# Designing a minibinder against a DUF4314 domain-containing protein

A phenylalanine on a helix of the target, a DUF4314 domain-containing protein from a Rhodocyclaceae bacterium, was the landmark of this site: side chains from two binder helices gathered around it. All structures and effects on binding described here were computed, and none was measured.

Target sequence: MTDRAVDTRGHAVAVGDRIRILDITPDPDMDEDELEMVRFMIGSECEVDRIDEGGLVWVSMWWSCGDGTATSCAGLSSGQFERV

Starting binder, 81 residues: SNFYLEQPGNGEAFEAFMLLIRLAEADPEEFREILEEYREIFSPEDFLRILEQFVRNFGLSRLSEENRKILREVIEELKAQ

Modelled complex:
């Protein structure tokens, strides 16, 4: 029926909703910069960008300055975020 | 992979990334010093946008009361320009 995800408490979320990141699963090959960004992102609030076919909730943070943009993206399972 | 980081090759986007990380863990003296340091790197318009992004994503509730006051002071100064 709905392809909506649920947060760690069972609350429904959809694209555009605000969530707080509770955890991000690190990849084994992350470098120190990536790990530092993961540490920053945990606890941060983001908007849901999309929900993929596997049910992951994708969020991103980005910074634009001058002619450049840096973007970090995370796919979160139900236990890894809470709706705010 | 459930995480990825895309960084451009230019230095300003990387410096914005470093600013966010450093502000997140700074005590009040460090917080002000970091803000003064990075104010020299970015245009006022870019600096304001980066700080507003920090508020939106990191959140004021995660900052100490003193760091919140410092951040709001700097943001208001930038808006007044």
């Amino acid at each position: 029926m709905t392809d909506r995800a649920v947060d760690t408490r069972g609350h429904a979320v959809a694209v555009g909703d605000r969530i707080r990141i509770l955890d991000i699963t690190p990849d084994p090959d992350m470098d120190e910069d990536e790990l530092e960004m993961v540490r920053f992102m945990i606890g941060s609030e983001c908007e849901v960008d999309r929900i993929d076919e596997g049910g992951l909730v994708w969020v991103s943070m980005w910074w634009s300055c001058g002619d450049g943009t840096a973007t970090s993206c995370a796919g979160l399972s139900s236990g890894q975020f809470e709706r705010v | 992979s459930n995480f990825y980081l895309e960084q451009p090759g230019n230095g300003e986007a990387f410096e914005a990334f470093m600013l966010l990380i450093r502000l997140a863990e700074a005590d009040p003296e460090e917080f002000r010093e970091i803000l003064e340091e990075y104010r020299e790197i970015f245009s006022p318009e870019d600096f304001l946008r980066i700080l507003e992004q920090f508020v939106r994503n990191f959140g004021l509730s995660r900052l100490s009361e003193e760091n919140r006051k410092i951040l709001r002071e700097v943001i208001e100064e930038l808006k007044a320009q």

That phenylalanine, target F40, touched binder L20 and A24 in helix 1 and F54 and F58 in helix 3. The binder's N-terminal strand and adjoining loop made backbone hydrogen bonds to target T71, C73 and G75. Each mutant of the binder was built from the best design so far, the incumbent, and compared with it.

## 1. F3W+Y4R+F58Y+R72I

The predicted effect of F3W+Y4R+F58Y+R72I was positive. In the binder's strand, W3 kept the packing against target M30, E34, M37 and V38, lost I24 and hydrogen-bonded to S72. R4 gave up packing on target W58 and C73 but kept its backbone bond. Y58 still touched target F40, while position 72 in helix 4 had no lasting contact before or after. No mutation could be credited alone, and all four were carried forward.

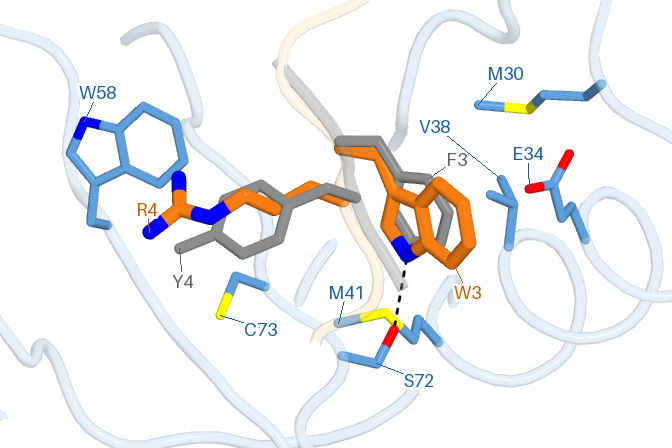
F3W+Y4R near target M30, E34, W58 and S72, with old side chains gray, new ones orange and target residues blue. In every panel, a dashed line is a polar contact in that particular model; the text follows the consensus of the predictions, so the two can differ.

## 2. F14I

F14I left predicted binding essentially unchanged, and the incumbent stayed. The helix 1 phenylalanine had rested against target D33 and M37, whereas isoleucine only grazed M37 and A70. The ring's packing therefore seemed to contribute little.

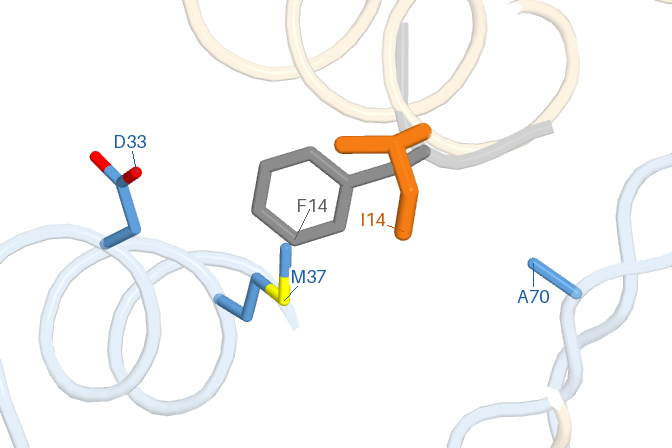
F14I beside target D33, M37 and A70.

## 3. N2L+L5A+A13I+Y58F

Predicted binding was far weaker with N2L+L5A+A13I+Y58F. The original residues had touched target G75 (from N2), M37 and S72 (L5), T69 and A70 (A13), and F40 (Y58). The mutant could not be placed reliably on the target, so no new contacts explained the loss.

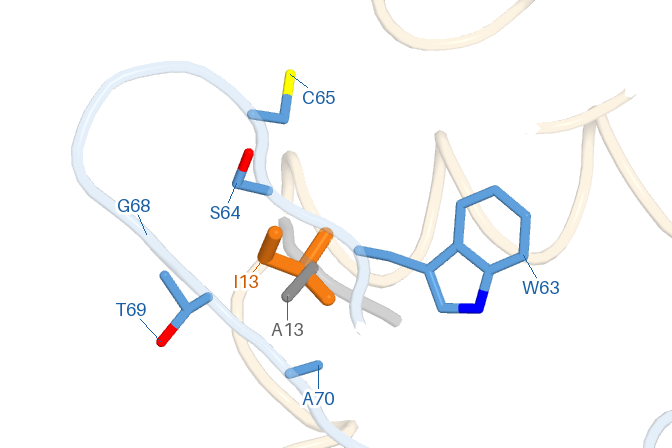
A13I among target C65, T69 and A70.

## 4. L5M

L5M had a negative predicted effect. Leucine in the binder's strand had touched target M37 and S72, but methionine kept only S72. Binder E25 also came near the like-charged target E36. Leucine's compact, branched shape may have fitted better than a flexible chain.

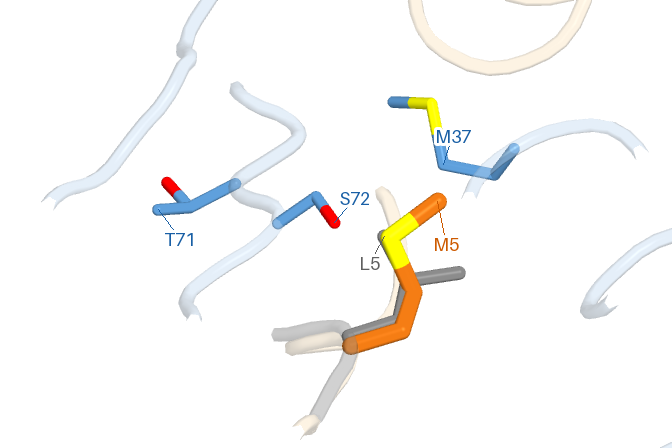
L5M next to target M37, T71 and S72.

## 5. A13G+R62F

A13G+R62F made predicted binding much weaker, leaving no trustworthy model of the complex. Glycine removed the methyl group that had met target T69 and A70, and it generally destabilizes helices. Phenylalanine could not supply the hydrogen bond from loop residue R62 to the backbone of target G43. Either loss might have mattered.

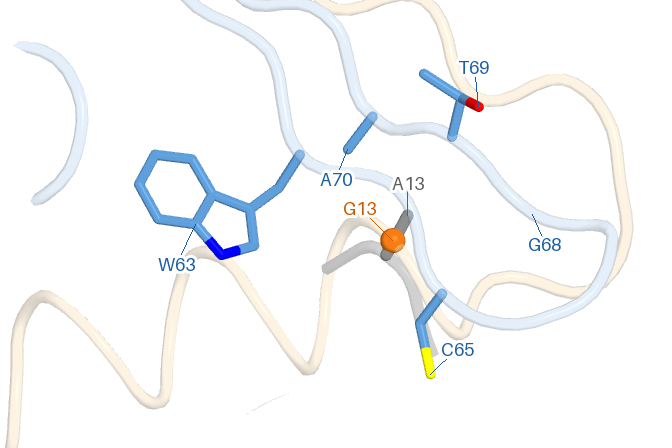
A13G facing target C65, T69 and A70.

## 6. A13N

With A13N alone, predicted binding was weaker. Asparagine kept target A70 and exchanged T69 for C65 and G68. A larger, polar group was perhaps awkward where helix 1 approached this target hairpin, since burying an amide without a hydrogen-bond partner is costly.

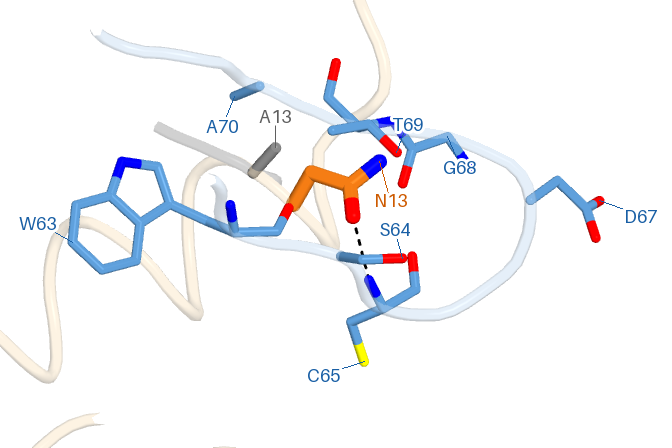
A13N near target C65, G68 and A70.

## 7. S1V+E6A+L20Q+R62Q

The predicted effect of S1V+E6A+L20Q+R62Q was strongly negative, and the binder's placement became uncertain. S1 and R62 had hydrogen-bonded to the target backbone at T25 and G43, and E6 had paired with target T71. L20Q put a polar group where leucine had met target F40 and W63, a plausible cost that was not tested alone.

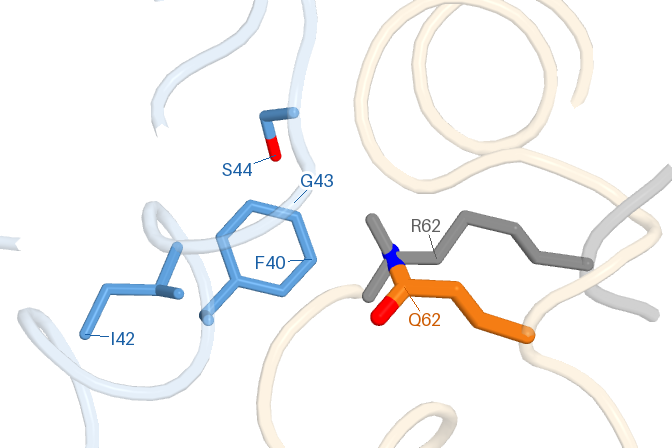
R62Q beside target F40, G43 and S44.

## 8. Q7Y

Q7Y was about neutral for predicted binding and was not kept. Glutamine in the loop after the binder's strand had leaned on target A70, which tyrosine merely brushed. Neighbouring P8 gained packing on target G68 and A70, without evident net benefit.

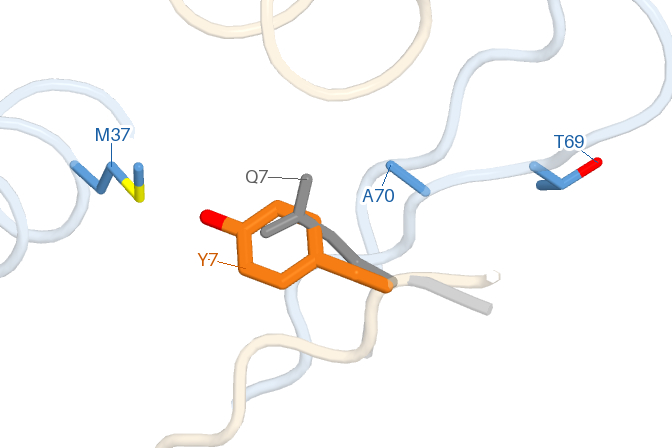
Q7Y near target M37, T69 and A70.

## 9. R4E+E6M+E12I+N57R

Much weaker predicted binding followed R4E+E6M+E12I+N57R. Binder R4, E6 and N57 had made backbone bonds with target C73, T71 and E45, respectively, while E12 had hardly reached the target. Such bonds can survive side-chain replacement, and without a dependable bound structure the cause remained unclear.

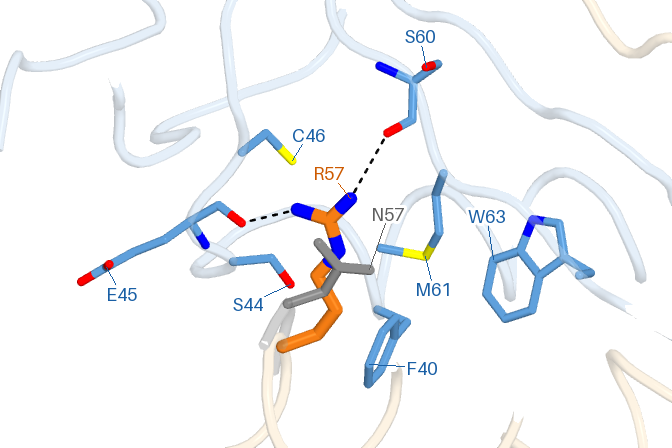
N57R among target S44, E45 and M61.

## 10. A24W

A24W weakened predicted binding. Tryptophan touched target F40, as alanine had, but in helix 3 binder D46 lost target C65 and G66, and N57 lost a hydrogen bond to target E45. The bulky ring on helix 1 may have shifted the way the binder sat.

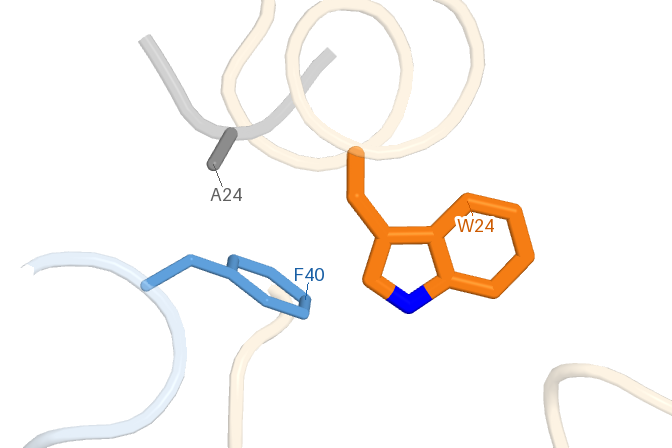
A24W against target F40.

## 11. R4I+Q53W

For R4I+Q53W, the predicted effect was negative. I4 added packing on target W58. In helix 3, Q53 had touched target W63, and tryptophan also reached F40, M61 and W62. Elsewhere, binder W3 lost its hydrogen bond to target S72, and D46 its packing on target C65. Broader local contact did not ensure a better design.

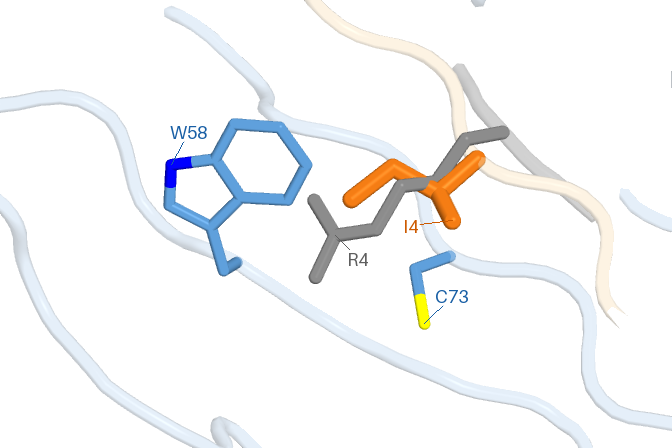
R4I beside target W58 and C73.

## 12. W3F+N57F

Predicted binding became far stronger with W3F+N57F, the new incumbent. The restored F3 packed against target M30, E34, M37, V38 and S72. In helix 3, F57 kept the backbone pairing with target E45, gained a backbone bond to S44 and extended its packing from M61 to W62. An aromatic ring plausibly suited those nonpolar neighbours, although neither mutation was tested separately.

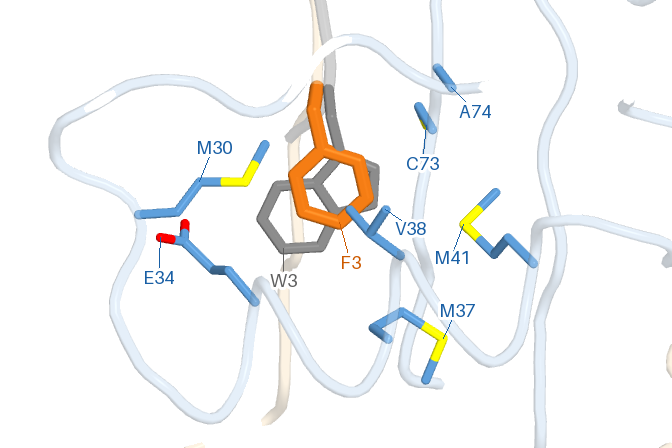
W3F among target M30, E34, M37 and V38.

## 13. S1M+Y58L

S1M+Y58L had a strongly negative predicted effect, and no reliable bound arrangement emerged. In this incumbent, S1 only skimmed target D27, whereas Y58 lay against target F40. Losing that aromatic contact seemed the likelier cause, but the pair left the question open.

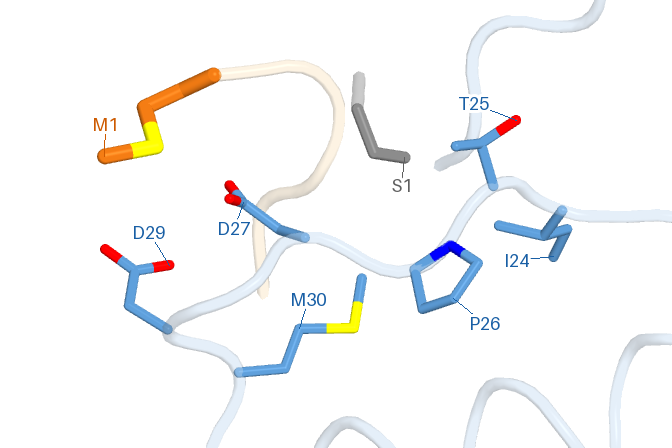
S1M near target T25, P26 and D27, with the mutant laid onto the earlier design's pose.

## 14. L5F

L5F gave weaker predicted binding. Phenylalanine retained leucine's contacts with target D33, E34, M37 and W63 and added S72, but binder P8 lost target G68 and T69. Accommodating the ring may have displaced the following loop. As with methionine, being hydrophobic was apparently not enough.

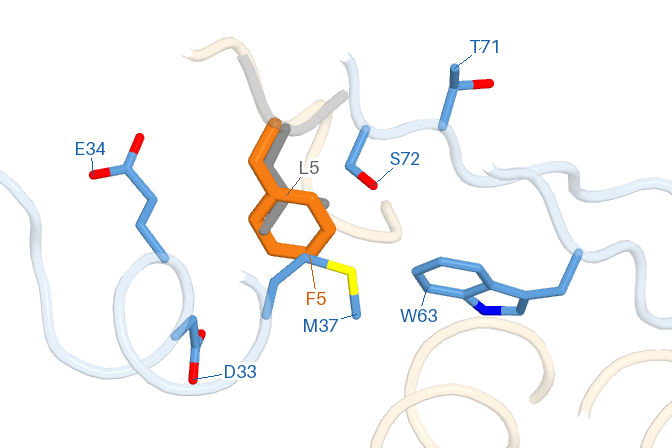
L5F among target D33, M37, W63 and S72.

## 15. F14R

The predicted effect of F14R was positive, and this mutant became the incumbent. F14 had by then no persistent target contact, whereas arginine formed a salt bridge with target D33. Further along helix 1, binder E25 gained one with target R39. Since isoleucine had made little difference here, complementary charge was the likely benefit.

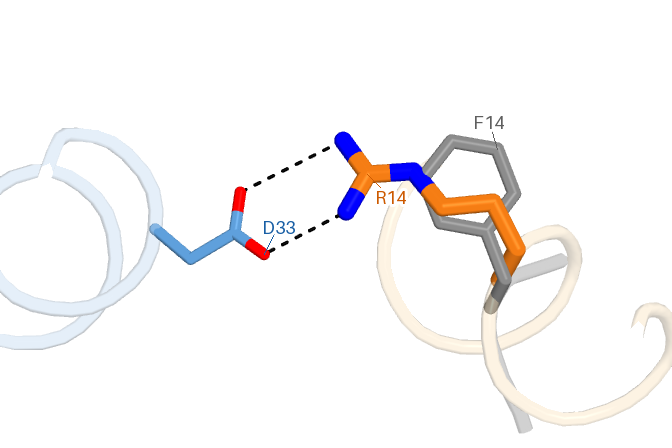
F14R beside target D33.

## 16. F3V+Q7F+E12Q+L20T

F3V+Q7F+E12Q+L20T left predicted binding far weaker. V3 kept only target M30, and binder L5 lost target D33, M37 and W63. F7 made only glancing contacts, Q12 moved from target G66 to C65 and D67, and T20 still met target F40 and W63. Looser packing of the strand against the target helix probably contributed.

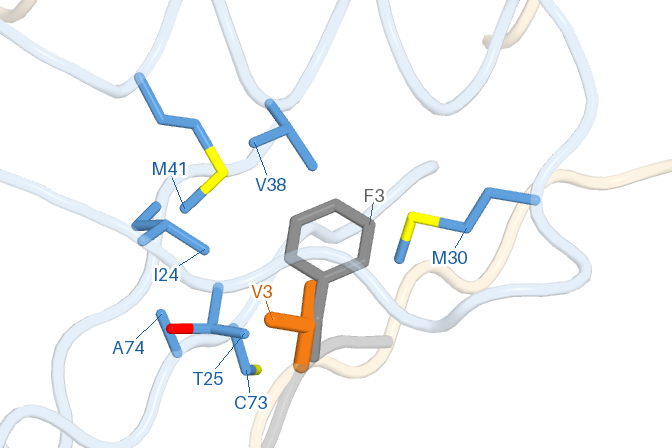
F3V near target I24, M30 and V38.

## 17. F3L+F17K

Predicted binding was weaker for F3L+F17K. L3 kept target M30 but traded E34, M37 and V38 for I24 and A74, and binder L5 again lost target D33, M37 and W63. In helix 1, K17 exchanged target D33 for W63 while keeping M37, placing a charged residue among nonpolar ones. Either change could have been responsible.

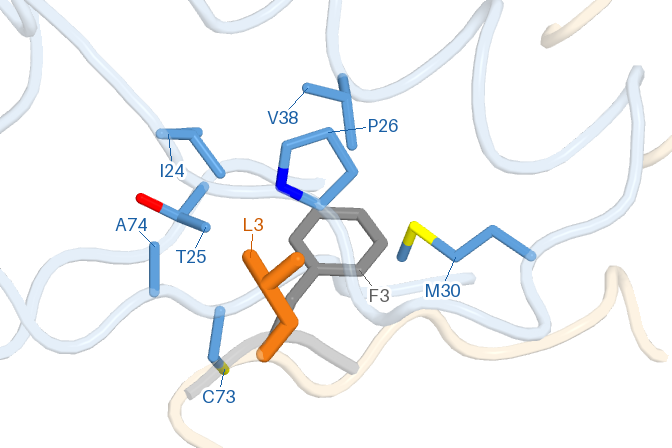
F3L beside target I24, M30 and A74.

## 18. F3L+L5Y+A13K+L20F

F3L+L5Y+A13K+L20F had a large negative predicted effect. L3 again shifted toward target I24 and A74, Y5 lost target D33 and W63, and F20 retained target F40 and W63. K13 formed a salt bridge with target D67, but binder P8 lost target C65, G68 and T69, suggesting that lysine crowded it away. The individual costs could not be separated.

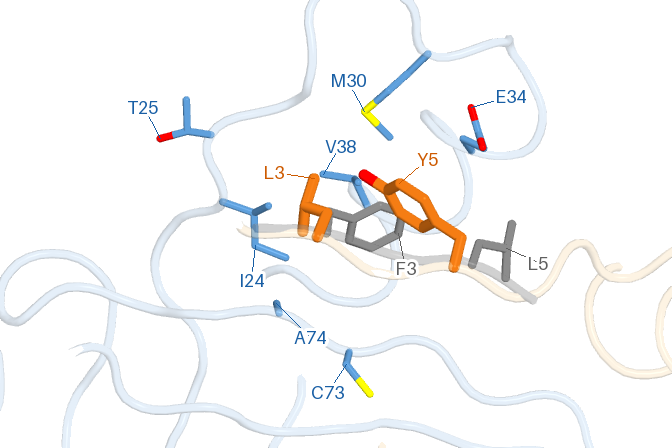
F3L+L5Y among target I24, M30, E34 and A74.

## What the predictions favored

The best design was mutant 15, which carried Y4R+F14R+N57F+F58Y+R72I relative to the start. Its interface was modelled with confidence, and its predicted binding was far stronger than that of the starting binder.

Final sequence: SNFRLEQPGNGEAREAFMLLIRLAEADPEEFREILEEYREIFSPEDFLRILEQFVRFYGLSRLSEENRKILIEVIEELKAQ

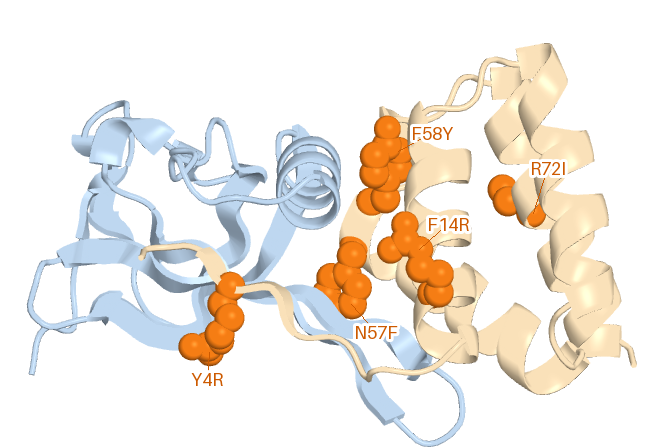
The final complex, with the target pale blue, the binder pale orange and side chains that differ from the start as orange spheres.

The predictions favored a binder strand paired through its backbone with target T71 and C73, presenting an aromatic ring at position 3 and leucine at 5 to the surface around target M37. Target F40 was enclosed by binder L20, I21, a small A24 and aromatic residues at 54 and 58. Phenylalanine at 57, beside target M61 and W62, was favored together with F3. Arginine at 14 complemented target D33, and R62 supplied hydrogen bonds around target I42 and S44.

The predictions disfavored methionine or phenylalanine at binder position 5, asparagine in place of alanine at 13, and tryptophan at 24, each tested alone. Aliphatic residues at 3, other substitutions at 13, and replacements of L20, Y58 or R62 appeared only in combinations with weaker predicted binding, so the case for avoiding them was less certain.